# Side-chain replacements in a nanobody directed at a Saprospira DUF6406 protein

The target was a DUF6406 domain-containing protein from Saprospira, possibly a single domain of it, with the sequence: MTKEYIIEQGVPAPLGSATVSAATVNAEMAVLLYFQEEQEFELEVGDEFEIQGKKYQLKSLHPDGKSRKFPYLVLIEVGQE

The starting binder was a 125-residue nanobody (VHH): DVQLVESGGGLVQPGGSLRLSCAASGRTSSIVYMGWFRQAPGKEREFVVAIRRSGRTYDAVSLEGRFTISRDNAKNTVYLQINSLRPEDTAVYYCASSRSVDLTLLGNVEGWDYWGQGTLVTVSS

Modelled complex:
Amino acid sequence: MTKEYIIEQGVPAPLGSATVSAATVNAEMAVLLYFQEEQEFELEVGDEFEIQGKKYQLKSLHPDGKSRKFPYLVLIEVGQE
Amino acid sequence: DVQLVESGGGLVQPGGSLRLSCAASGRTSSIVYMGWFRQAPGKEREFVVAIRRSGRTYDAVSLEGRFTISRDNAKNTVYLQINSLRPEDTAVYYCASSRSVDLTLLGNVEGWDYWGQGTLVTVSS
Repeated sequence: MTKEYIIEQGVPAPLGSATVSAATVNAEMAVLLYFQEEQEFELEVGDEFEIQGKKYQLKSLHPDGKSRKFPYLVLIEVGQE
Repeated sequence: DVQLVESGGGLVQPGGSLRLSCAASGRTSSIVYMGWFRQAPGKEREFVVAIRRSGRTYDAVSLEGRFTISRDNAKNTVYLQINSLRPEDTAVYYCASSRSVDLTLLGNVEGWDYWGQGTLVTVSS
């Protein structure tokens, strides 16, 4: 089972020792902020990125928020290629 | 290992238009952005425009919308349409590709992994 990380729009959250937030979540893409390094990632589903030596992939976008009240995105940690 | 080959440069008159092409080959599945930079004589290479595989585009604000990027996914080719050409658009135009999703690097040459050889555009004064 691959661990999932839910990042709600506008809510800073831990990703390991990193602090991230989803600045934008819509049907096509999300913008993920990585505060410690002041990086902004533009992600479409399936995109991979690296934070602090760990590789993540955007699994899904949920702009309607469903049961969570806020738009959110889901990340999974993936292996190095 | 991506190879980029530009074409379409040449001499044009002010007010004219020109379309540049950039064909990508090799490991193209890793590309997140393709885009164009330009370098005028005595100047630094500067960002012009970029496009994602999905079709989302980004352009330099200072270029006033005169530069439009498009892509043909079947040919792994991007195009730069330059309209209302001015003498200050005279430059070598470089195609580039990037694997990075980091928006803060988009306008920075260091964020781009592979570069073409460049194609010269000359706008007569």

The site lay mainly on the target's strands, comprising Met29, Glu38 to Leu43 and Asp47 to Phe49, with Glu28 and Glu44 in loops. It was strongly acidic, with hydrophobic side chains among the carboxylates. The binder met it through Tyr33 in CDR1, Arg52, Ser54, Arg56 and Tyr58 in CDR2, and Val101 to Thr104 in CDR3. Numbering is sequential along each chain and follows no antibody scheme.

All structures and outcomes were computed, and none was measured experimentally. Each mutant was made from, and compared with, the best design so far, termed the baseline.

## Arg52Tyr and Arg56Leu

Put simply, Arg52Tyr with Arg56Leu made the predicted binding far weaker. In CDR2, Arg52 had formed salt bridges with target Glu42, Glu44 and Asp47, while Arg56 paired with target Glu28 and Glu42 and rested against Met29. The mutant could not be placed reliably on the target. Removing positive charge opposite so many carboxylates was the likely cause, although the replacements could not be judged separately.

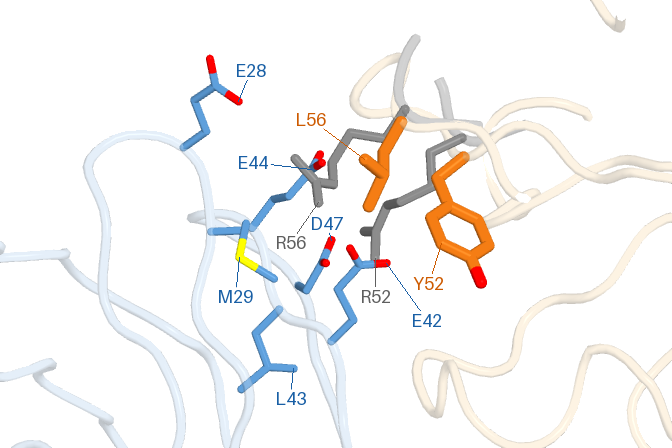
Arg52Tyr and Arg56Leu laid onto the baseline pose near target Glu28, Glu42, Glu44 and Asp47, with old side chains gray, new ones orange and target residues blue. In every panel, a dashed line is a polar contact in that particular model; the discussion ignores those that don't recur across predictions.

## Ser54Glu and Val101Leu

For Ser54Glu with Val101Leu, the computed verdict was much worse. Ser54 had hydrogen-bonded to target Glu44, and Val101 had nestled against target Phe41, Leu43 and Asp47. No dependable complex emerged. Glutamate may have repelled Glu44, leucine may have fitted poorly where the shorter valine sat, or both.

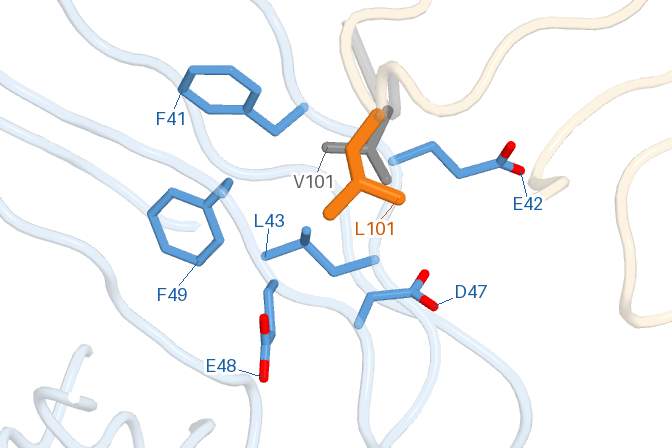
Val101Leu laid onto the baseline pose beside target Phe41, Leu43 and Asp47.

## Tyr33Gln

The Tyr33Gln mutant was classified as strongly affinity-reducing in the prediction. Tyr33, in CDR1, had hydrogen-bonded to target Glu42. Glutamine can also donate hydrogen bonds, yet the binding arrangement became uncertain, so that capacity alone was evidently insufficient.

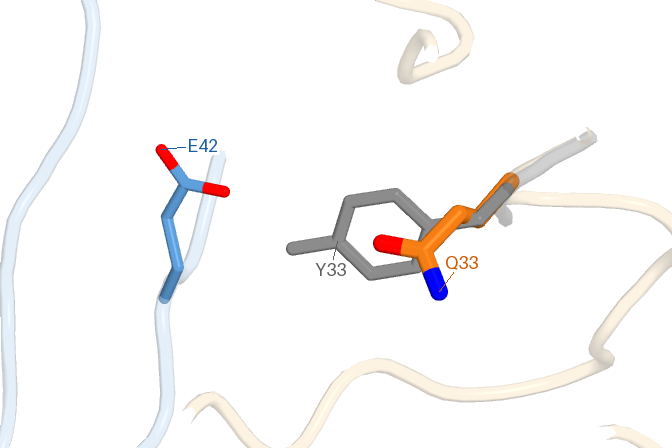
Tyr33Gln laid onto the baseline pose near target Glu42.

## Tyr33Arg

In plain terms, Tyr33Arg left the modelled binding about as tight as before, and was not kept. Arginine made no persistent target contact. The binder also lost Arg52's salt bridge to target Glu42, Arg56's contact with target Met29 and Asp102's packing against target Gln39. The contacts did not explain this tolerance, though positive charge near an acidic surface may have compensated in a way glutamine could not.

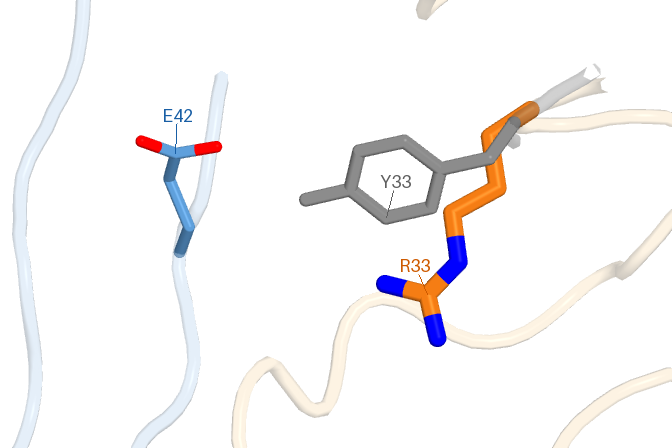
Tyr33Arg near target Glu42.

## Asp102Asn

Asp102Asn was judged better for predicted binding and entered the baseline. Asp102, in CDR3, had hydrogen-bonded to target Gln39 and lain against Gln39 and Phe41. Asparagine kept only the Phe41 contact, while binder Thr104 exchanged packing on target Glu40 for a hydrogen bond to its backbone. Since asparagine is nearly the same shape as aspartate, the gain plausibly came from removing a negative charge beside an acidic strand.

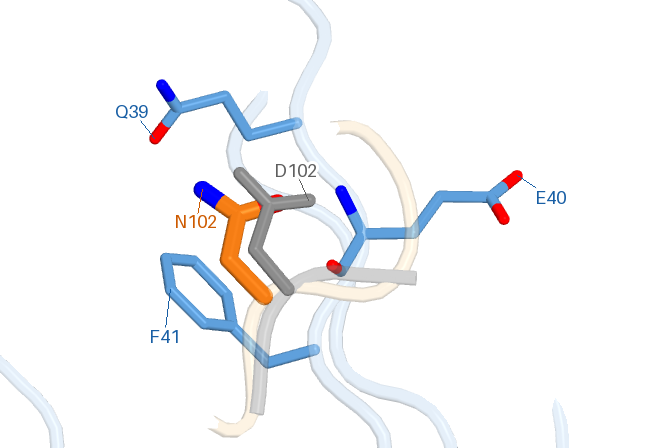
Asp102Asn beside target Gln39, Glu40 and Phe41.

## Ser54Tyr and Asn102Arg

Ser54Tyr with Asn102Arg fell into the sharply affinity-reducing class of predictions. The serine had bonded to target Glu44 and the asparagine had touched target Phe41, but the mutant had no credible placement. Both new side chains were much larger, and crowding at either position could have outweighed the attraction offered by arginine.

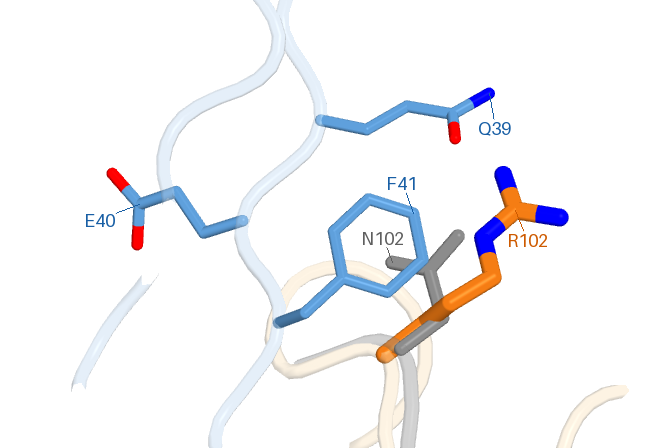
Asn102Arg near target Gln39, Glu40 and Phe41.

## Leu103Gly

Leu103Gly was expected to make the binder hold the target much less tightly. Leu103 had packed against target Glu40 and shared a main-chain hydrogen bond with it. Glycine could in principle make that bond, but no reliable complex was obtained. The leucine probably contributed both a packing surface and restraint on the CDR3 backbone, which glycine leaves unusually flexible.

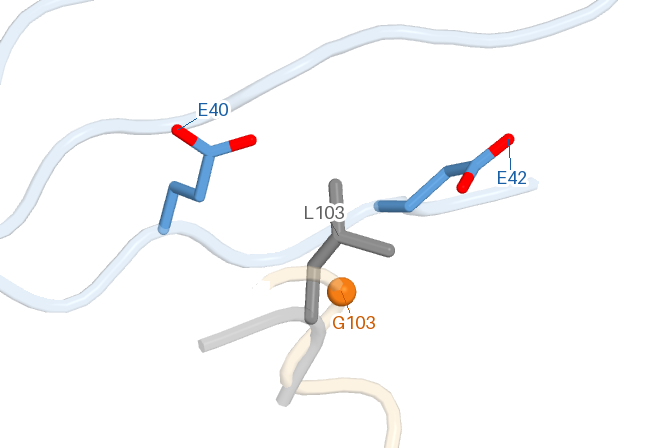
Leu103Gly near target Glu40 and Glu42.

## Tyr58His

The computed call on Tyr58His was better, and it joined Asn102 in the baseline. Tyr58, in CDR2, had both hydrogen-bonded to and leaned on target Glu42. Histidine retained the bond without the packing, and binder Arg52 also ceased to pack on Glu42. A smaller polar ring may have suited the crowded surroundings of this carboxylate, but the contacts alone did not account for the gain.

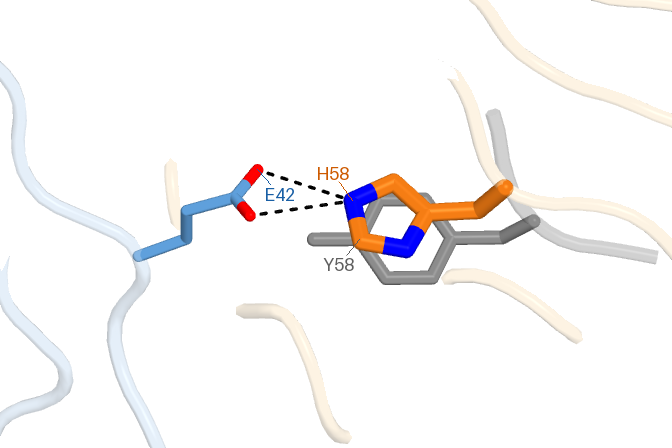
Tyr58His beside target Glu42.

## Ser98Leu and Thr104Asn

The mutant carrying Ser98Leu and Thr104Asn was predicted to be affinity-enhancing, and both CDR3 replacements were carried forward. Neither serine nor leucine at position 98 engaged the target consistently, and Asn104 made the same hydrogen bond to the target Glu40 backbone as threonine had. An effect on loop conformation was possible, but the contacts offered no explanation and neither replacement could be credited alone.

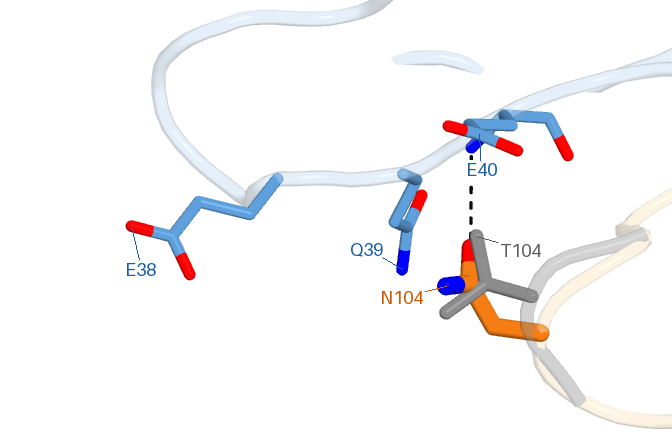
Thr104Asn beside target Glu38, Gln39 and Glu40.

## Arg52Leu

Simply stated, Arg52Leu greatly loosened the predicted binding. Besides bridging to target Glu42, Glu44 and Asp47, Arg52 had hydrogen-bonded to the Glu42 backbone and packed along Glu44. Leucine offered neither charge nor a side-chain donor, and the model found no settled position for the binder. This single replacement suggested that Arg52 anchored the interface.

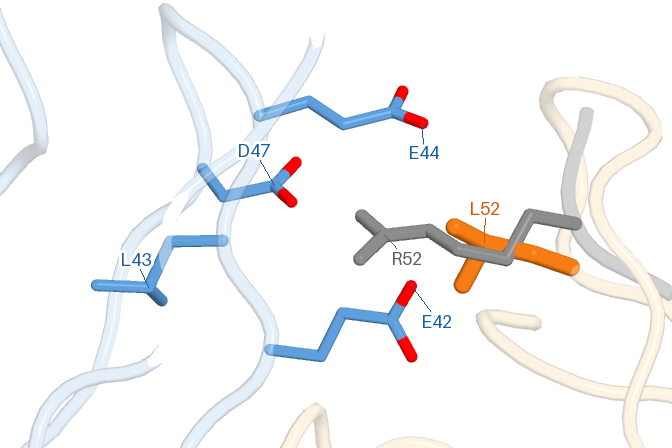
Arg52Leu near target Glu42, Leu43, Glu44 and Asp47.

## Val101Tyr and Leu103Asn

Val101Tyr with Leu103Asn was rated far worse in the model. The original residues had paired their backbones with target Glu42 and Glu40, respectively, much as neighbouring strands do, while their side chains packed on the target. The mutant gave no trustworthy complex. A bulky ring at 101 or a polar amide at 103 could each have disturbed that pairing.

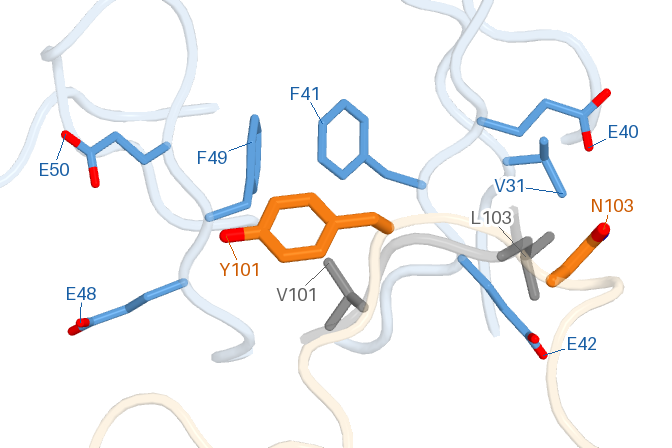
Val101Tyr and Leu103Asn near target Glu40, Phe41, Glu42 and Phe49.

## Gly111Ala

Gly111Ala was classed as affinity-neutral by computation and was not adopted. This CDR3 position had no lasting contact with the target before or after, and the loop apparently accommodated the added methyl group.

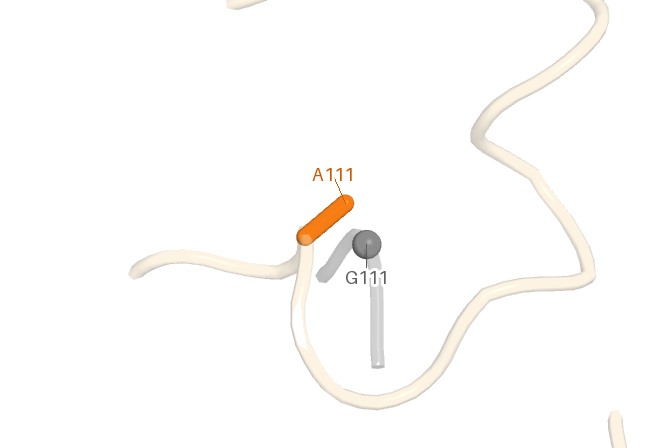
Gly111Ala, with no target residue close enough to be drawn.

## Tyr33Ile and Arg56Ile

Together, Tyr33Ile and Arg56Ile made the binder adhere far less well in the prediction. Tyr33 had bonded to target Glu42, while Arg56 in this baseline formed a salt bridge with target Glu28 and lay against Met29 and Glu42. Isoleucine could reproduce neither polar interaction, and the complex was no longer well defined. Since Tyr33Gln had been very damaging by itself, the share due to Arg56Ile remained unknown.

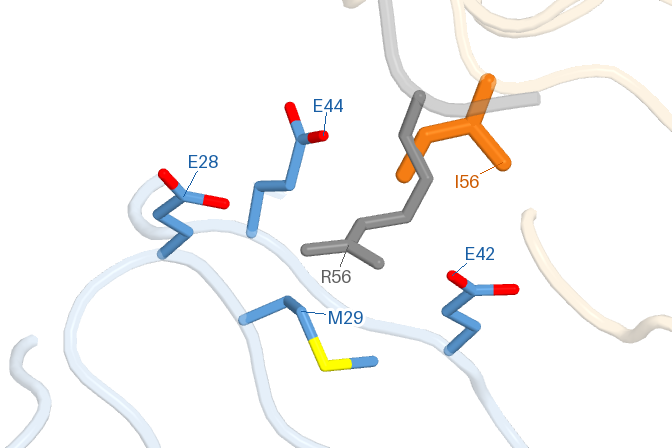
Arg56Ile near target Glu28, Met29, Glu42 and Glu44.

## Arg52Leu and Arg56Phe

The predicted verdict on Arg52Leu with Arg56Phe was much worse. Neither new side chain could form the arginines' salt bridges to target Glu28, Glu42, Glu44 and Asp47, and no convincing binding mode remained. Arg52Leu alone had done the same, so this mutant revealed little about phenylalanine at 56.

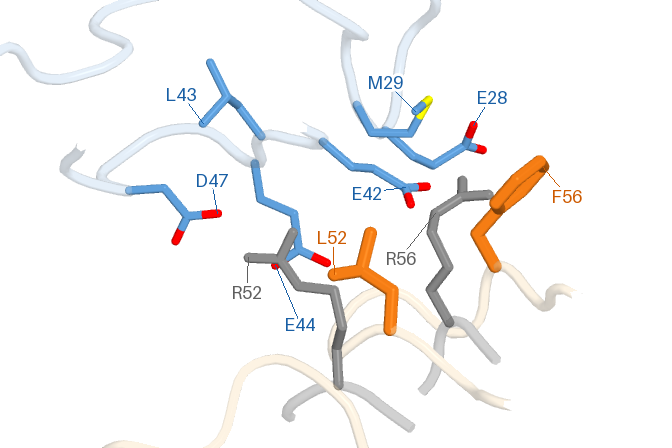
Arg52Leu and Arg56Phe near target Glu28, Met29, Glu42, Glu44 and Asp47.

## Val101Ile

Val101Ile was computed to be affinity-reducing. Isoleucine preserved the main-chain bond to target Glu42 and the packing on Phe41 and Leu43, but touched Phe49 in place of Asp47. Binder Arg56 regained a salt bridge to target Glu42. That even one extra carbon was unfavourable suggested a closely fitted space, consistent with the mutants containing leucine or tyrosine here.

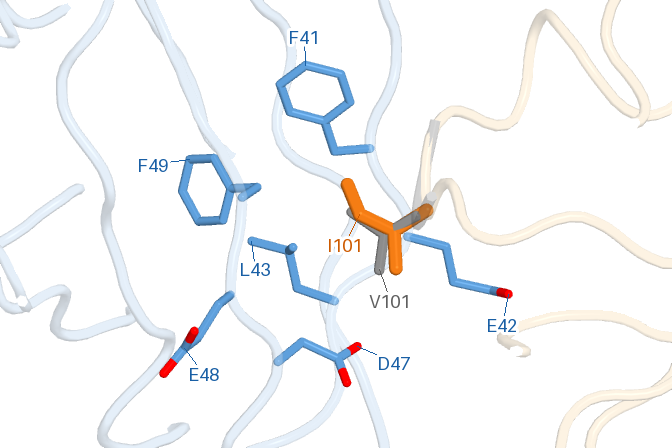
Val101Ile among target Phe41, Leu43, Asp47 and Phe49.

## Arg52Lys

Put simply, Arg52Lys weakened the modelled binding. Lysine kept the salt bridges to target Glu42, Glu44 and Asp47 and the bond to the Glu42 backbone, but packed on Glu42 instead of Glu44. Binder Arg56 also bridged to target Glu42. The loss was smaller than with leucine, implying that charge mattered greatly, while arginine's broad guanidinium group probably spanned the carboxylates better than lysine's amine.

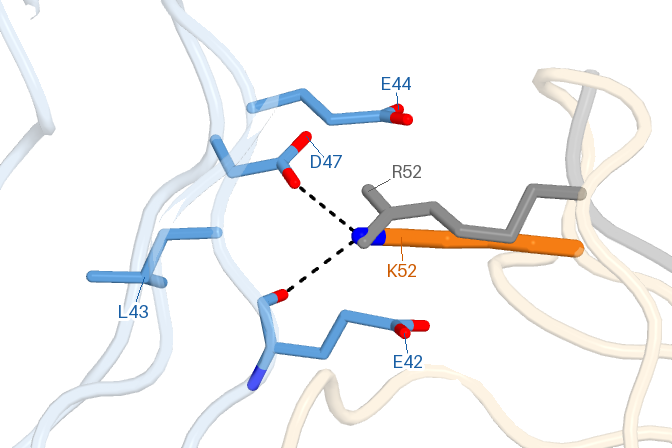
Arg52Lys among target Glu42, Leu43, Glu44 and Asp47.

## Ile31Thr and Asn104His

For Ile31Thr with Asn104His, the computed call was no real difference, and the baseline stood. Binder position 31, in CDR1, made no sustained target contact with either residue. Where Asn104 had bonded to the target Glu40 backbone, histidine bonded to Glu40 and the Glu38 backbone and packed against Gln39 and Glu40. These richer contacts brought no net benefit, although an opposing effect of Ile31Thr could not be excluded.

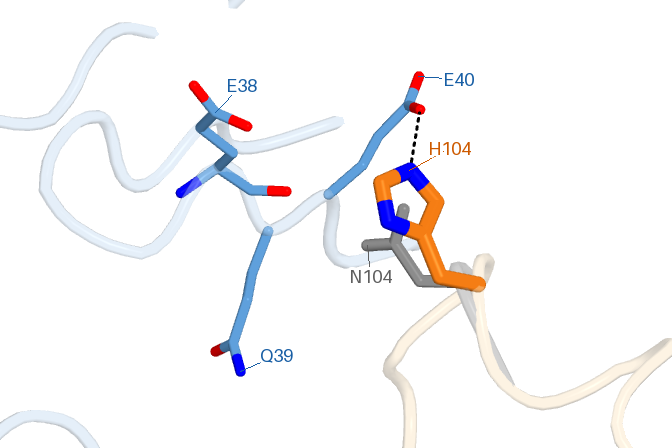
Asn104His beside target Glu38, Gln39 and Glu40.

## Ser54Arg and Asn104Glu

The mutant combining Ser54Arg and Asn104Glu was classified as reducing predicted affinity. Arg54 replaced serine's hydrogen bond to target Glu44 with a salt bridge and packing, and binder Arg56 gained a salt bridge to target Glu42. Glu104 kept the bond to the target Glu40 backbone and packed on Gln39 and Glu40, but brought its charge close to the Glu40 carboxylate. That repulsion may have outweighed the new pairings, though arginine's bulk could also have contributed.

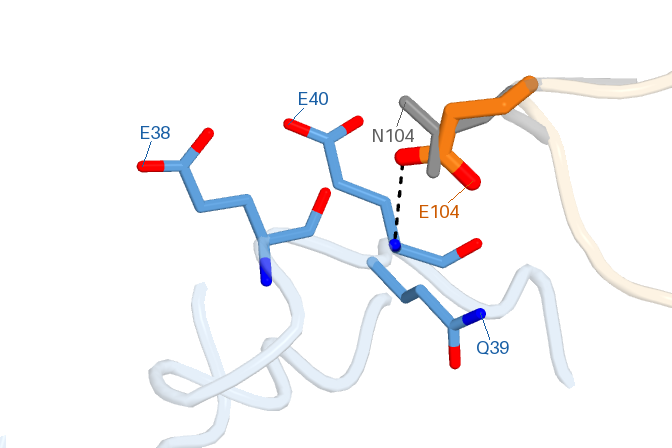
Asn104Glu beside target Glu38, Gln39 and Glu40.

## Ser54Asp

Ser54Asp was predicted to make the binder stick far less tightly. It substituted a carboxylate for the hydroxyl that had bonded to target Glu44, and the mutant could not be positioned with any certainty. Repulsion from Glu44 was the likely reason, and may also have affected the mutant containing Ser54Glu.

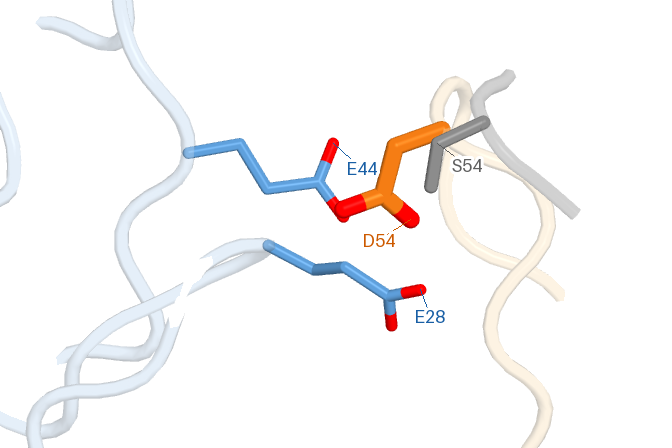
Ser54Asp laid onto the baseline pose near target Glu28 and Glu44.

## The resulting design and the preferences of the target

The best design carried Tyr58His, Ser98Leu, Asp102Asn and Thr104Asn. Its predicted binding was far better than that of the starting nanobody, and its interface was modelled with confidence. Its sequence was: DVQLVESGGGLVQPGGSLRLSCAASGRTSSIVYMGWFRQAPGKEREFVVAIRRSGRTHDAVSLEGRFTISRDNAKNTVYLQINSLRPEDTAVYYCASLRSVNLNLLGNVEGWDYWGQGTLVTVSS

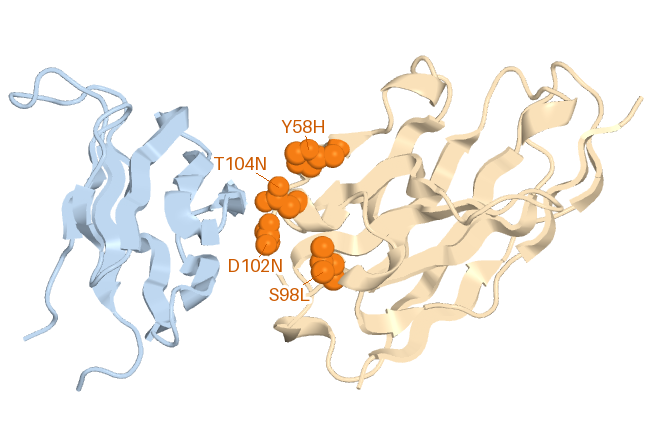
The whole final complex, with the target pale blue, the binder pale orange and side chains that differ from the start shown as orange spheres.

The predictions favoured a binder that surrounded target Glu42 and the neighbouring carboxylates with positive charges and hydrogen-bond donors. Arginine at binder position 52 was central, with lysine an inferior substitute. Serine at 54 suited target Glu44, and histidine at 58 was preferred to tyrosine opposite target Glu42. Position 33 accepted tyrosine or arginine, but not glutamine. Arg56, paired with target Glu28, appeared worth retaining, although it was never replaced alone.

In CDR3, the predictions favoured backbone pairing with target Glu40 and Glu42, supported by a compact valine at 101 and leucine at 103. Neutral polar residues suited 102 and 104, with asparagine at both in the best design. The changes to avoid, on this computed evidence, were uncharged residues at 52, larger side chains at 101, glycine at 103, and acidic residues facing the acidic site, most clearly at 54 and 102 and probably also at 104.